The target is the preprotein translocase subunit YajC from Bacteroidota, possibly just one domain of it.

Target sequence: MKNLLLLLFILFLSFKTFAQQTDQEGIKQTINTLFDAMRKGDSTLLRSTFAKDIVFQSIANKKNGSVALVTENANDFIKQIGTPHKEVYDEQIVYSDIKIDGDLASVWAPYKFYLGKTFSHCGVDVFQLLKNKDGWKIIYIVDTRRKDNCI

Starting minibinder sequence: NEEDKEKVKKIIKKMRRLKKEYKEAEKNLPEDSEEYKKIASRYFAIYDILFYFNIYPDELDESTLEELKEMLNEAEDIVSEYGEEAIEELKKEL

All structures and binding effects described here come from computation, not from measurement.

What happens when the binder takes Glu59→Lys and Glu84→Asp together?

The candidate is inferior by the score to the parent sequence, the best design so far. Glu59, in helix 3, rests against the target's Lys62 and Lys63 and hydrogen-bonds to the Lys63 backbone. Lys59 meets the target's Val70 instead, and binder Asp58 loses its salt bridge to Lys62. In helix 5, Glu84 only grazes the target's Lys86, and Asp84 has no lasting contact. Adding positive charge beside two lysines is the likelier problem, though the mutations are not tested separately.

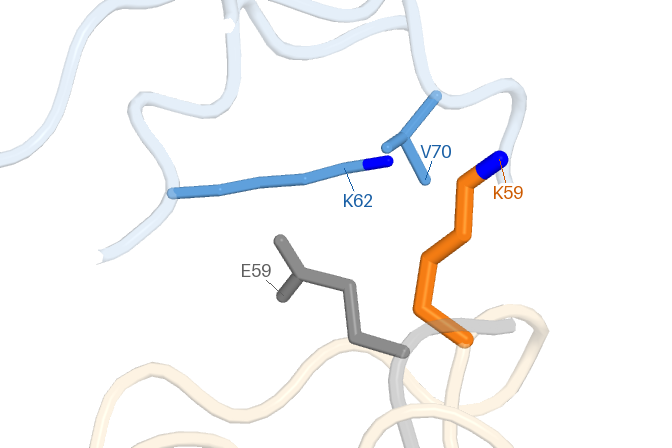
Glu59→Lys near target Lys62 and Val70, with the old binder overlaid on the new pose, the old side chain gray, the new one orange and target residues blue. These views use one predicted model apiece and draw its polar contacts as dashes; the text counts only contacts that most of the models share.

How does Phe44→Asp fare, in the binder's second helix?

It is far inferior by the score. Phe44 lies across the target's Asp76, Lys79, Gln80 and Thr83, whereas with aspartate the binder finds no reliable predicted placement. Replacing a broad nonpolar ring with a small acid near Asp76 probably both removes packing and adds repulsion.

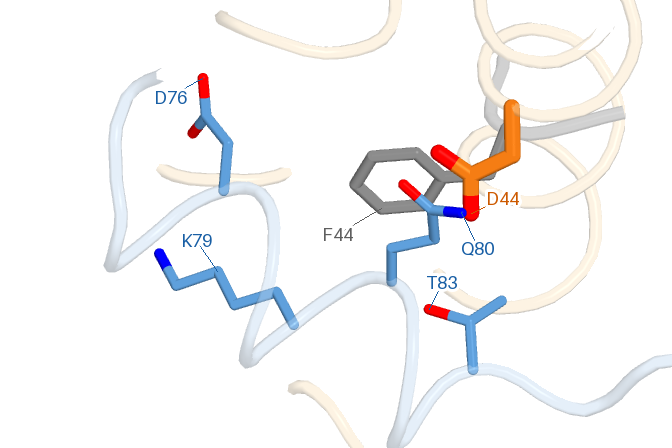
Phe44→Asp with target Asp76, Lys79, Gln80 and Thr83.

What does Tyr52→Phe do, further along that helix?

The score is about level, so the parent sequence stays. Both rings sit against the target's Leu115, Thr118 and Ser120, and the binder backbone keeps its hydrogen bond to the target's Lys147. The tyrosine hydroxyl appears to add little.

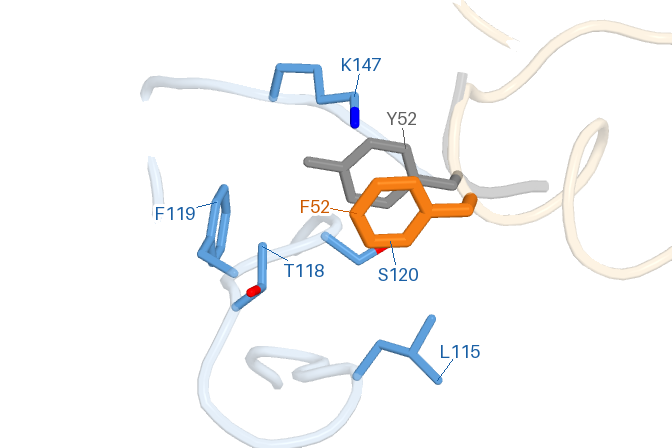
Tyr52→Phe with target Leu115, Thr118, Phe119, Ser120 and Lys147.

And Tyr22→Lys, in the binder's first helix?

By the score, this candidate is inferior by a wide margin. Tyr22 hydrogen-bonds to the target's Asp76, and lysine turns that into a salt bridge. Binder Asn or Gln is not involved; the losses fall on Glu26, Ser41 and Tyr56, which give up contacts with the target's Asn75, Pro84 and Lys62, respectively. The ring may help hold the binder's helices in register, a role that a new charge pair would not fill.

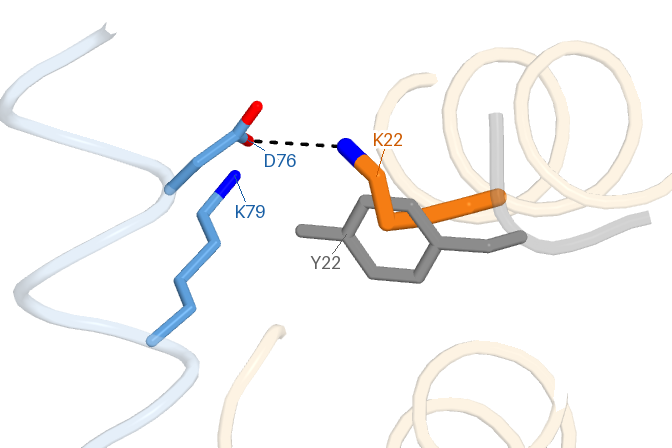
Tyr22→Lys with target Asp76 and Lys79.

What comes of Tyr47→Lys in helix 2 of the binder?

This mutation is superior by the score, and the candidate becomes the parent sequence. Tyr47 only brushes the target's Gln80, and Lys47 brushes Gln80 and Asp76, while binder Phe44 stops packing against Asp76. These contacts do not explain the gain, although a positive charge may suit the acidic target residues nearby.

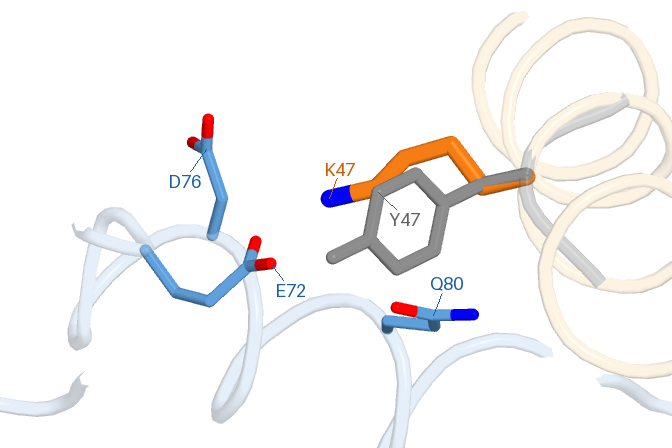
Tyr47→Lys with target Glu72, Asp76 and Gln80.

How does the binder respond to Glu26→Tyr in helix 1?

The result is inferior by the score. Glu26 hydrogen-bonds to the target's Asn75 and forms a salt bridge with Lys79, despite lying near the like-charged Asp76. Tyr26 merely skims Asp76, and binder Glu31 also loses its hold on Lys79. New hydrogen bonds from binder Tyr43 and Lys47 apparently cannot make up for leaving that lysine without its two acidic partners.

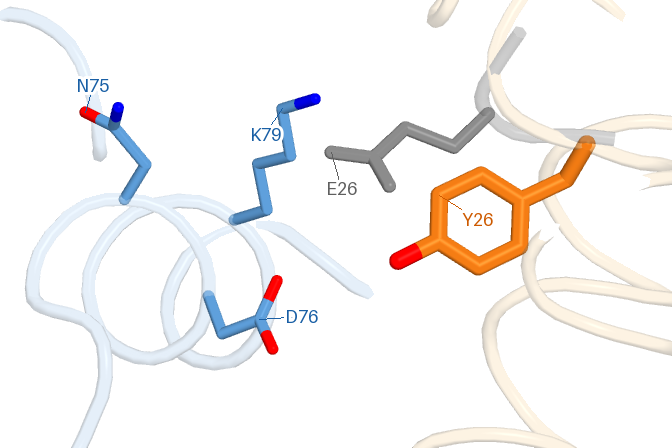
Glu26→Tyr with target Asn75, Asp76 and Lys79.

What if the binder carries both Glu26→Leu and Asp58→Lys?

That pair is greatly inferior by the score. Glu26 and Asp58 form salt bridges with the target's Lys79 and Lys62, respectively, and neither replacement keeps a stable contact. The binder shifts position, and its Phe51 and Tyr52 lose packing against the target's Phe113 and Thr118. Removing two separate charge anchors is a plausible cause, but the share of each is unknown.

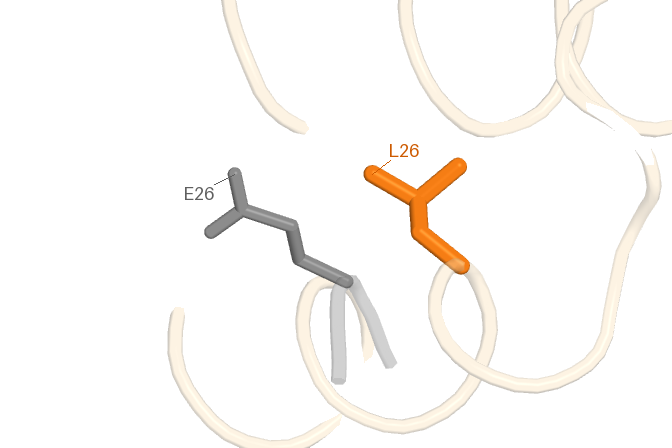
Glu26→Leu with the old binder overlaid on the new pose, and no target residue near enough to draw.

What is the effect of Glu31→Lys, in the loop after the binder's first helix?

The score marks it as far inferior. Glu31 lies against the target's Lys79 and pairs with its charge, while Lys31 brings a second positive charge close to it. Binder Glu26 also loses its hydrogen bond to the target's Asn75. Attraction turned into repulsion probably outweighs the new contacts that binder Val79 and Glu84 make with the target's Lys86.

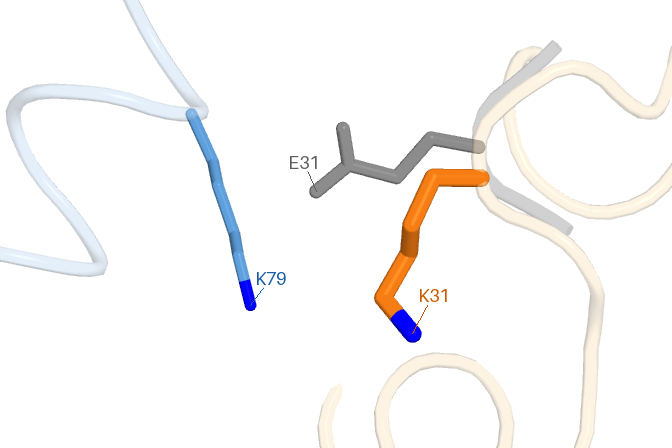
Glu31→Lys with target Lys79.

Where does Ile78→Thr, in the binder's fourth helix, leave the design?

It leaves it inferior by the score. Ile78 nestles against the target's Leu115, whereas threonine makes only glancing contact with Lys86 and Glu87. A smaller, more polar side chain may fill this nonpolar spot less well.

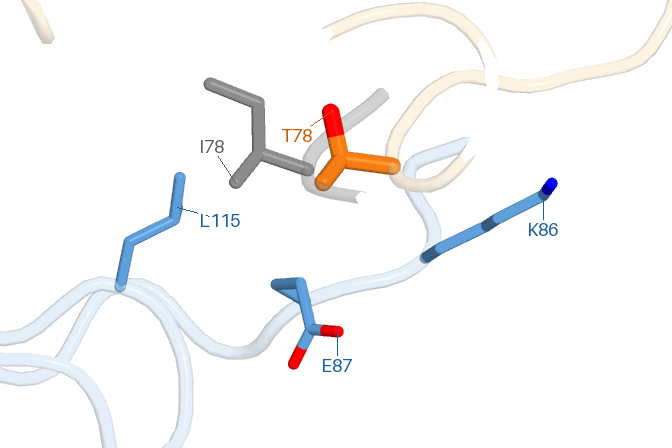
Ile78→Thr with target Lys86, Glu87 and Leu115.

What about Asp58→Glu in helix 3 of the binder?

This candidate is inferior by the score. Glutamate keeps the salt bridge to the target's Lys62 and also packs against it, but binder Tyr56 loses its own contact with that lysine. The extra methylene may draw Lys62 away from the ring, suggesting that reach matters here as well as charge.

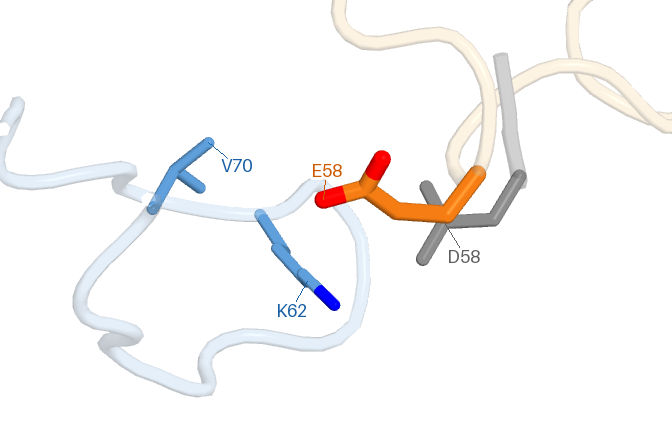
Asp58→Glu with target Lys62 and Val70.

How do Phe51→Asn and Ile78→Leu perform together in the binder?

They are superior by the score, and both pass into the parent sequence. In helix 2, Phe51 lies against the target's Phe113, His121 and Arg145; Asn51 trades that packing for a hydrogen bond to Arg145, a natural partner for an amide oxygen. Leu78 leaves the target's Leu115 and only skims Lys86 and Glu87, much as threonine does. Leucine keeps its nonpolar bulk, which may explain the difference, but neither mutation can be credited alone.

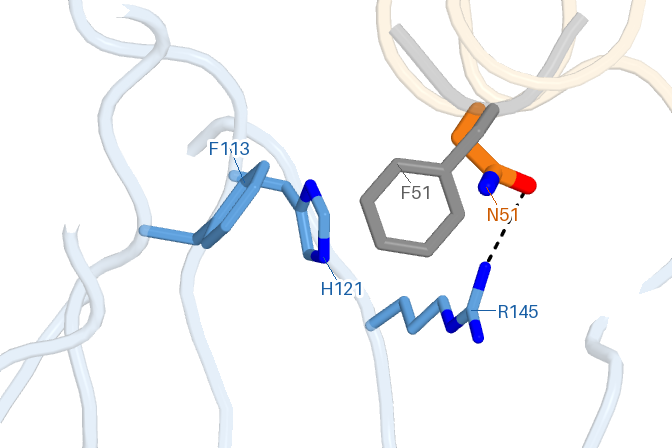
Phe51→Asn with target Phe113, His121 and Arg145.

What follows from Tyr52→Thr in the binder?

The score rates it inferior. Threonine keeps the backbone hydrogen bond to the target's Lys147 and its packing on Ser120, and adds a hydrogen bond to that serine, but no longer reaches Leu115 or Thr118. Since phenylalanine is tolerated here, the ring's coverage seems to be worth more than a hydroxyl.

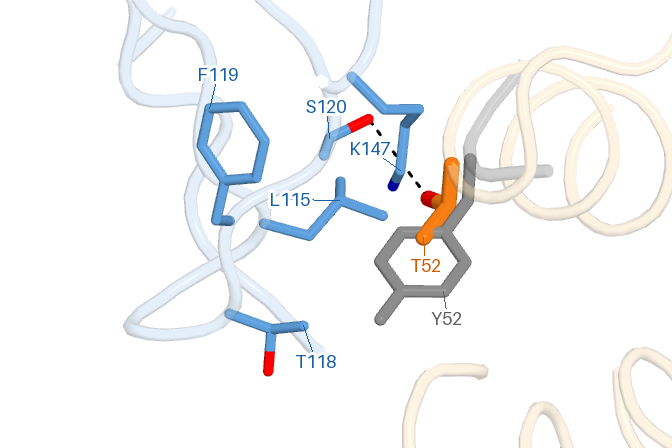
Tyr52→Thr with target Leu115, Thr118, Phe119, Ser120 and Lys147.

What do Lys23→Pro and Glu26→Ile do to the binder's first helix?

They give a candidate that is far inferior by the score. Lys23 gives up its salt bridge to the target's Asp76 and Glu26 its hydrogen bond to Asn75, and neither new residue holds a contact. Binder Glu31, Asn51 and Tyr52 lose interactions too. Proline may distort the helix, and isoleucine cannot supply polar bonds, so either could contribute.

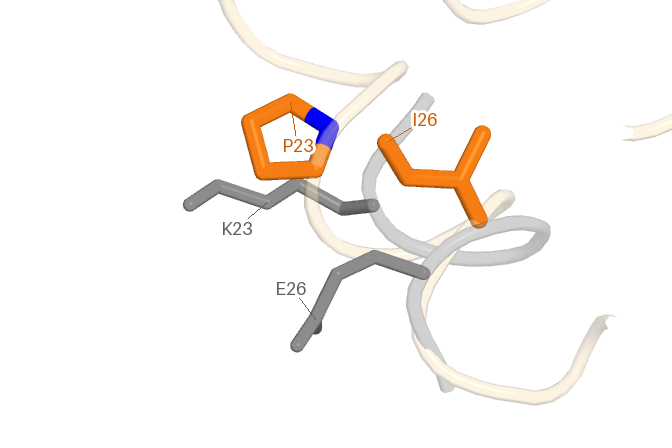
Glu26→Ile and Lys23→Pro with the old binder overlaid on the new pose, and no target residue near enough to draw.

How does Ser80→Asn fare, in the loop after the binder's fourth helix?

Superior by the score, it joins the parent sequence. Ser80 makes only light contact with the target's Pro84 and Lys86. Asn80 hydrogen-bonds to the Pro84 backbone and rests against Lys86, so the longer amide appears to span a gap that serine leaves open.

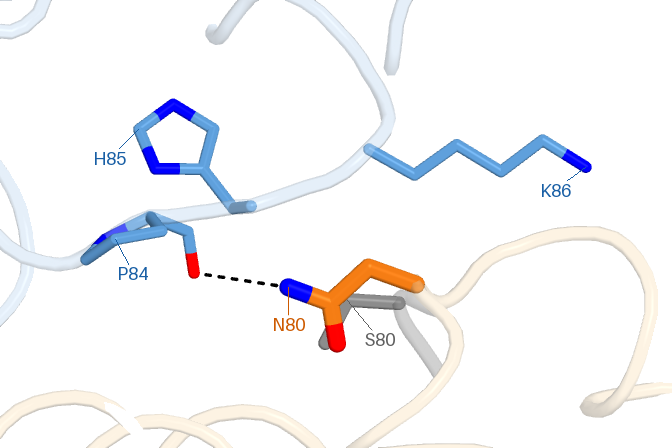
Ser80→Asn with target Pro84, His85 and Lys86.

What does Tyr52→Phe do in this updated binder?

The score is again essentially unchanged, and tyrosine is retained. Packing against the target's Leu115, Thr118 and Ser120 persists, as does the backbone hydrogen bond to Lys147. Either ring seems adequate in both backgrounds.

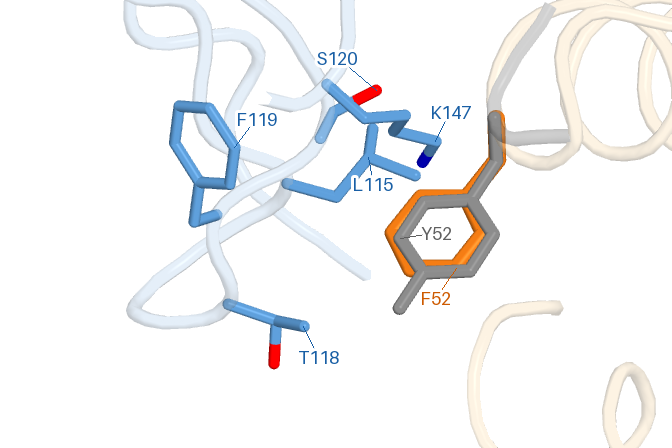
Tyr52→Phe in the updated binder, with target Leu115, Thr118, Phe119, Ser120 and Lys147.

And Phe44→Met in the binder's second helix?

Methionine is inferior by the score. It still lies against the target's Lys79, Gln80 and Thr83 but misses Asp76, which phenylalanine touches in this parent sequence. Its nonpolar character probably preserves the pose where aspartate cannot, yet a flexible chain seems to cover the surface less well than a flat ring.

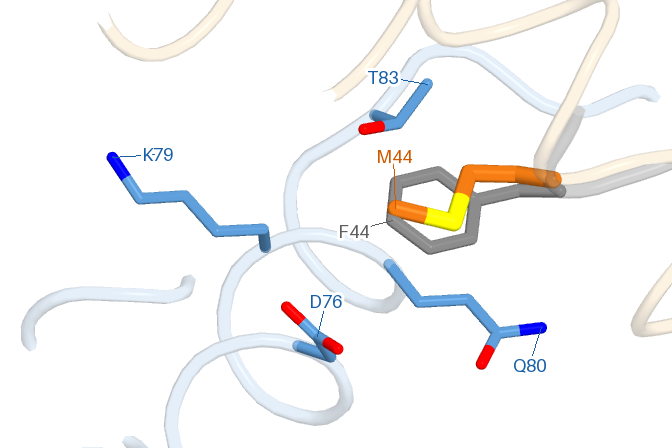
Phe44→Met with target Asp76, Lys79, Gln80 and Thr83.

Which design comes out best overall?

It carries Tyr47→Lys, Phe51→Asn, Ile78→Leu and Ser80→Asn, and is far superior by the score to the starting design. In its confidently predicted interface, Lys47 forms a salt bridge with the target's Glu72 and Leu78 packs against the target's Thr118, contacts not seen when those mutations first appear.

Its sequence is: NEEDKEKVKKIIKKMRRLKKEYKEAEKNLPEDSEEYKKIASRYFAIKDILNYFNIYPDELDESTLEELKEMLNEAEDLVNEYGEEAIEELKKEL

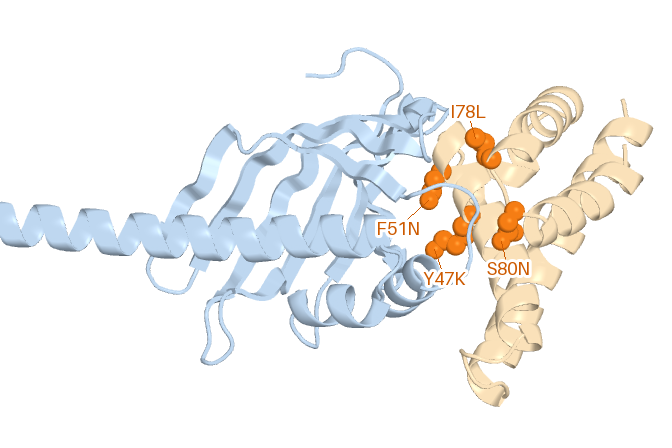
The whole final complex, with the target pale blue, the binder pale orange and side chains that differ from the start as orange spheres.

What does this target want from a binder?

The predictions favor aromatic rings at two binder positions: phenylalanine at 44, over the target's Asp76 to Thr83, and tyrosine or phenylalanine at 52, over Leu115, Thr118 and Ser120. Around them they favor matched charges, with binder Glu26 and Glu31 facing the target's Lys79, Asp58 and Glu59 facing Lys62 and Lys63, and Lys23 and Lys47 facing Asp76 and Glu72. Binder Asp48 keeps its hydrogen bonds to the target's Gln80 and Tyr89, though it is never varied. Asparagine is favored at binder position 80 for reaching the target's Pro84 backbone, and Asn51 with Leu78 is favored as a pair.

The predictions argue against putting positive charges opposite the target's lysines, removing the binder's Glu26, lengthening its Asp58, placing a small polar residue at 78, or giving up the rings at 22, 44 and 52. A new salt bridge or hydrogen bond does not ensure better predicted binding when it comes at the cost of surrounding contacts.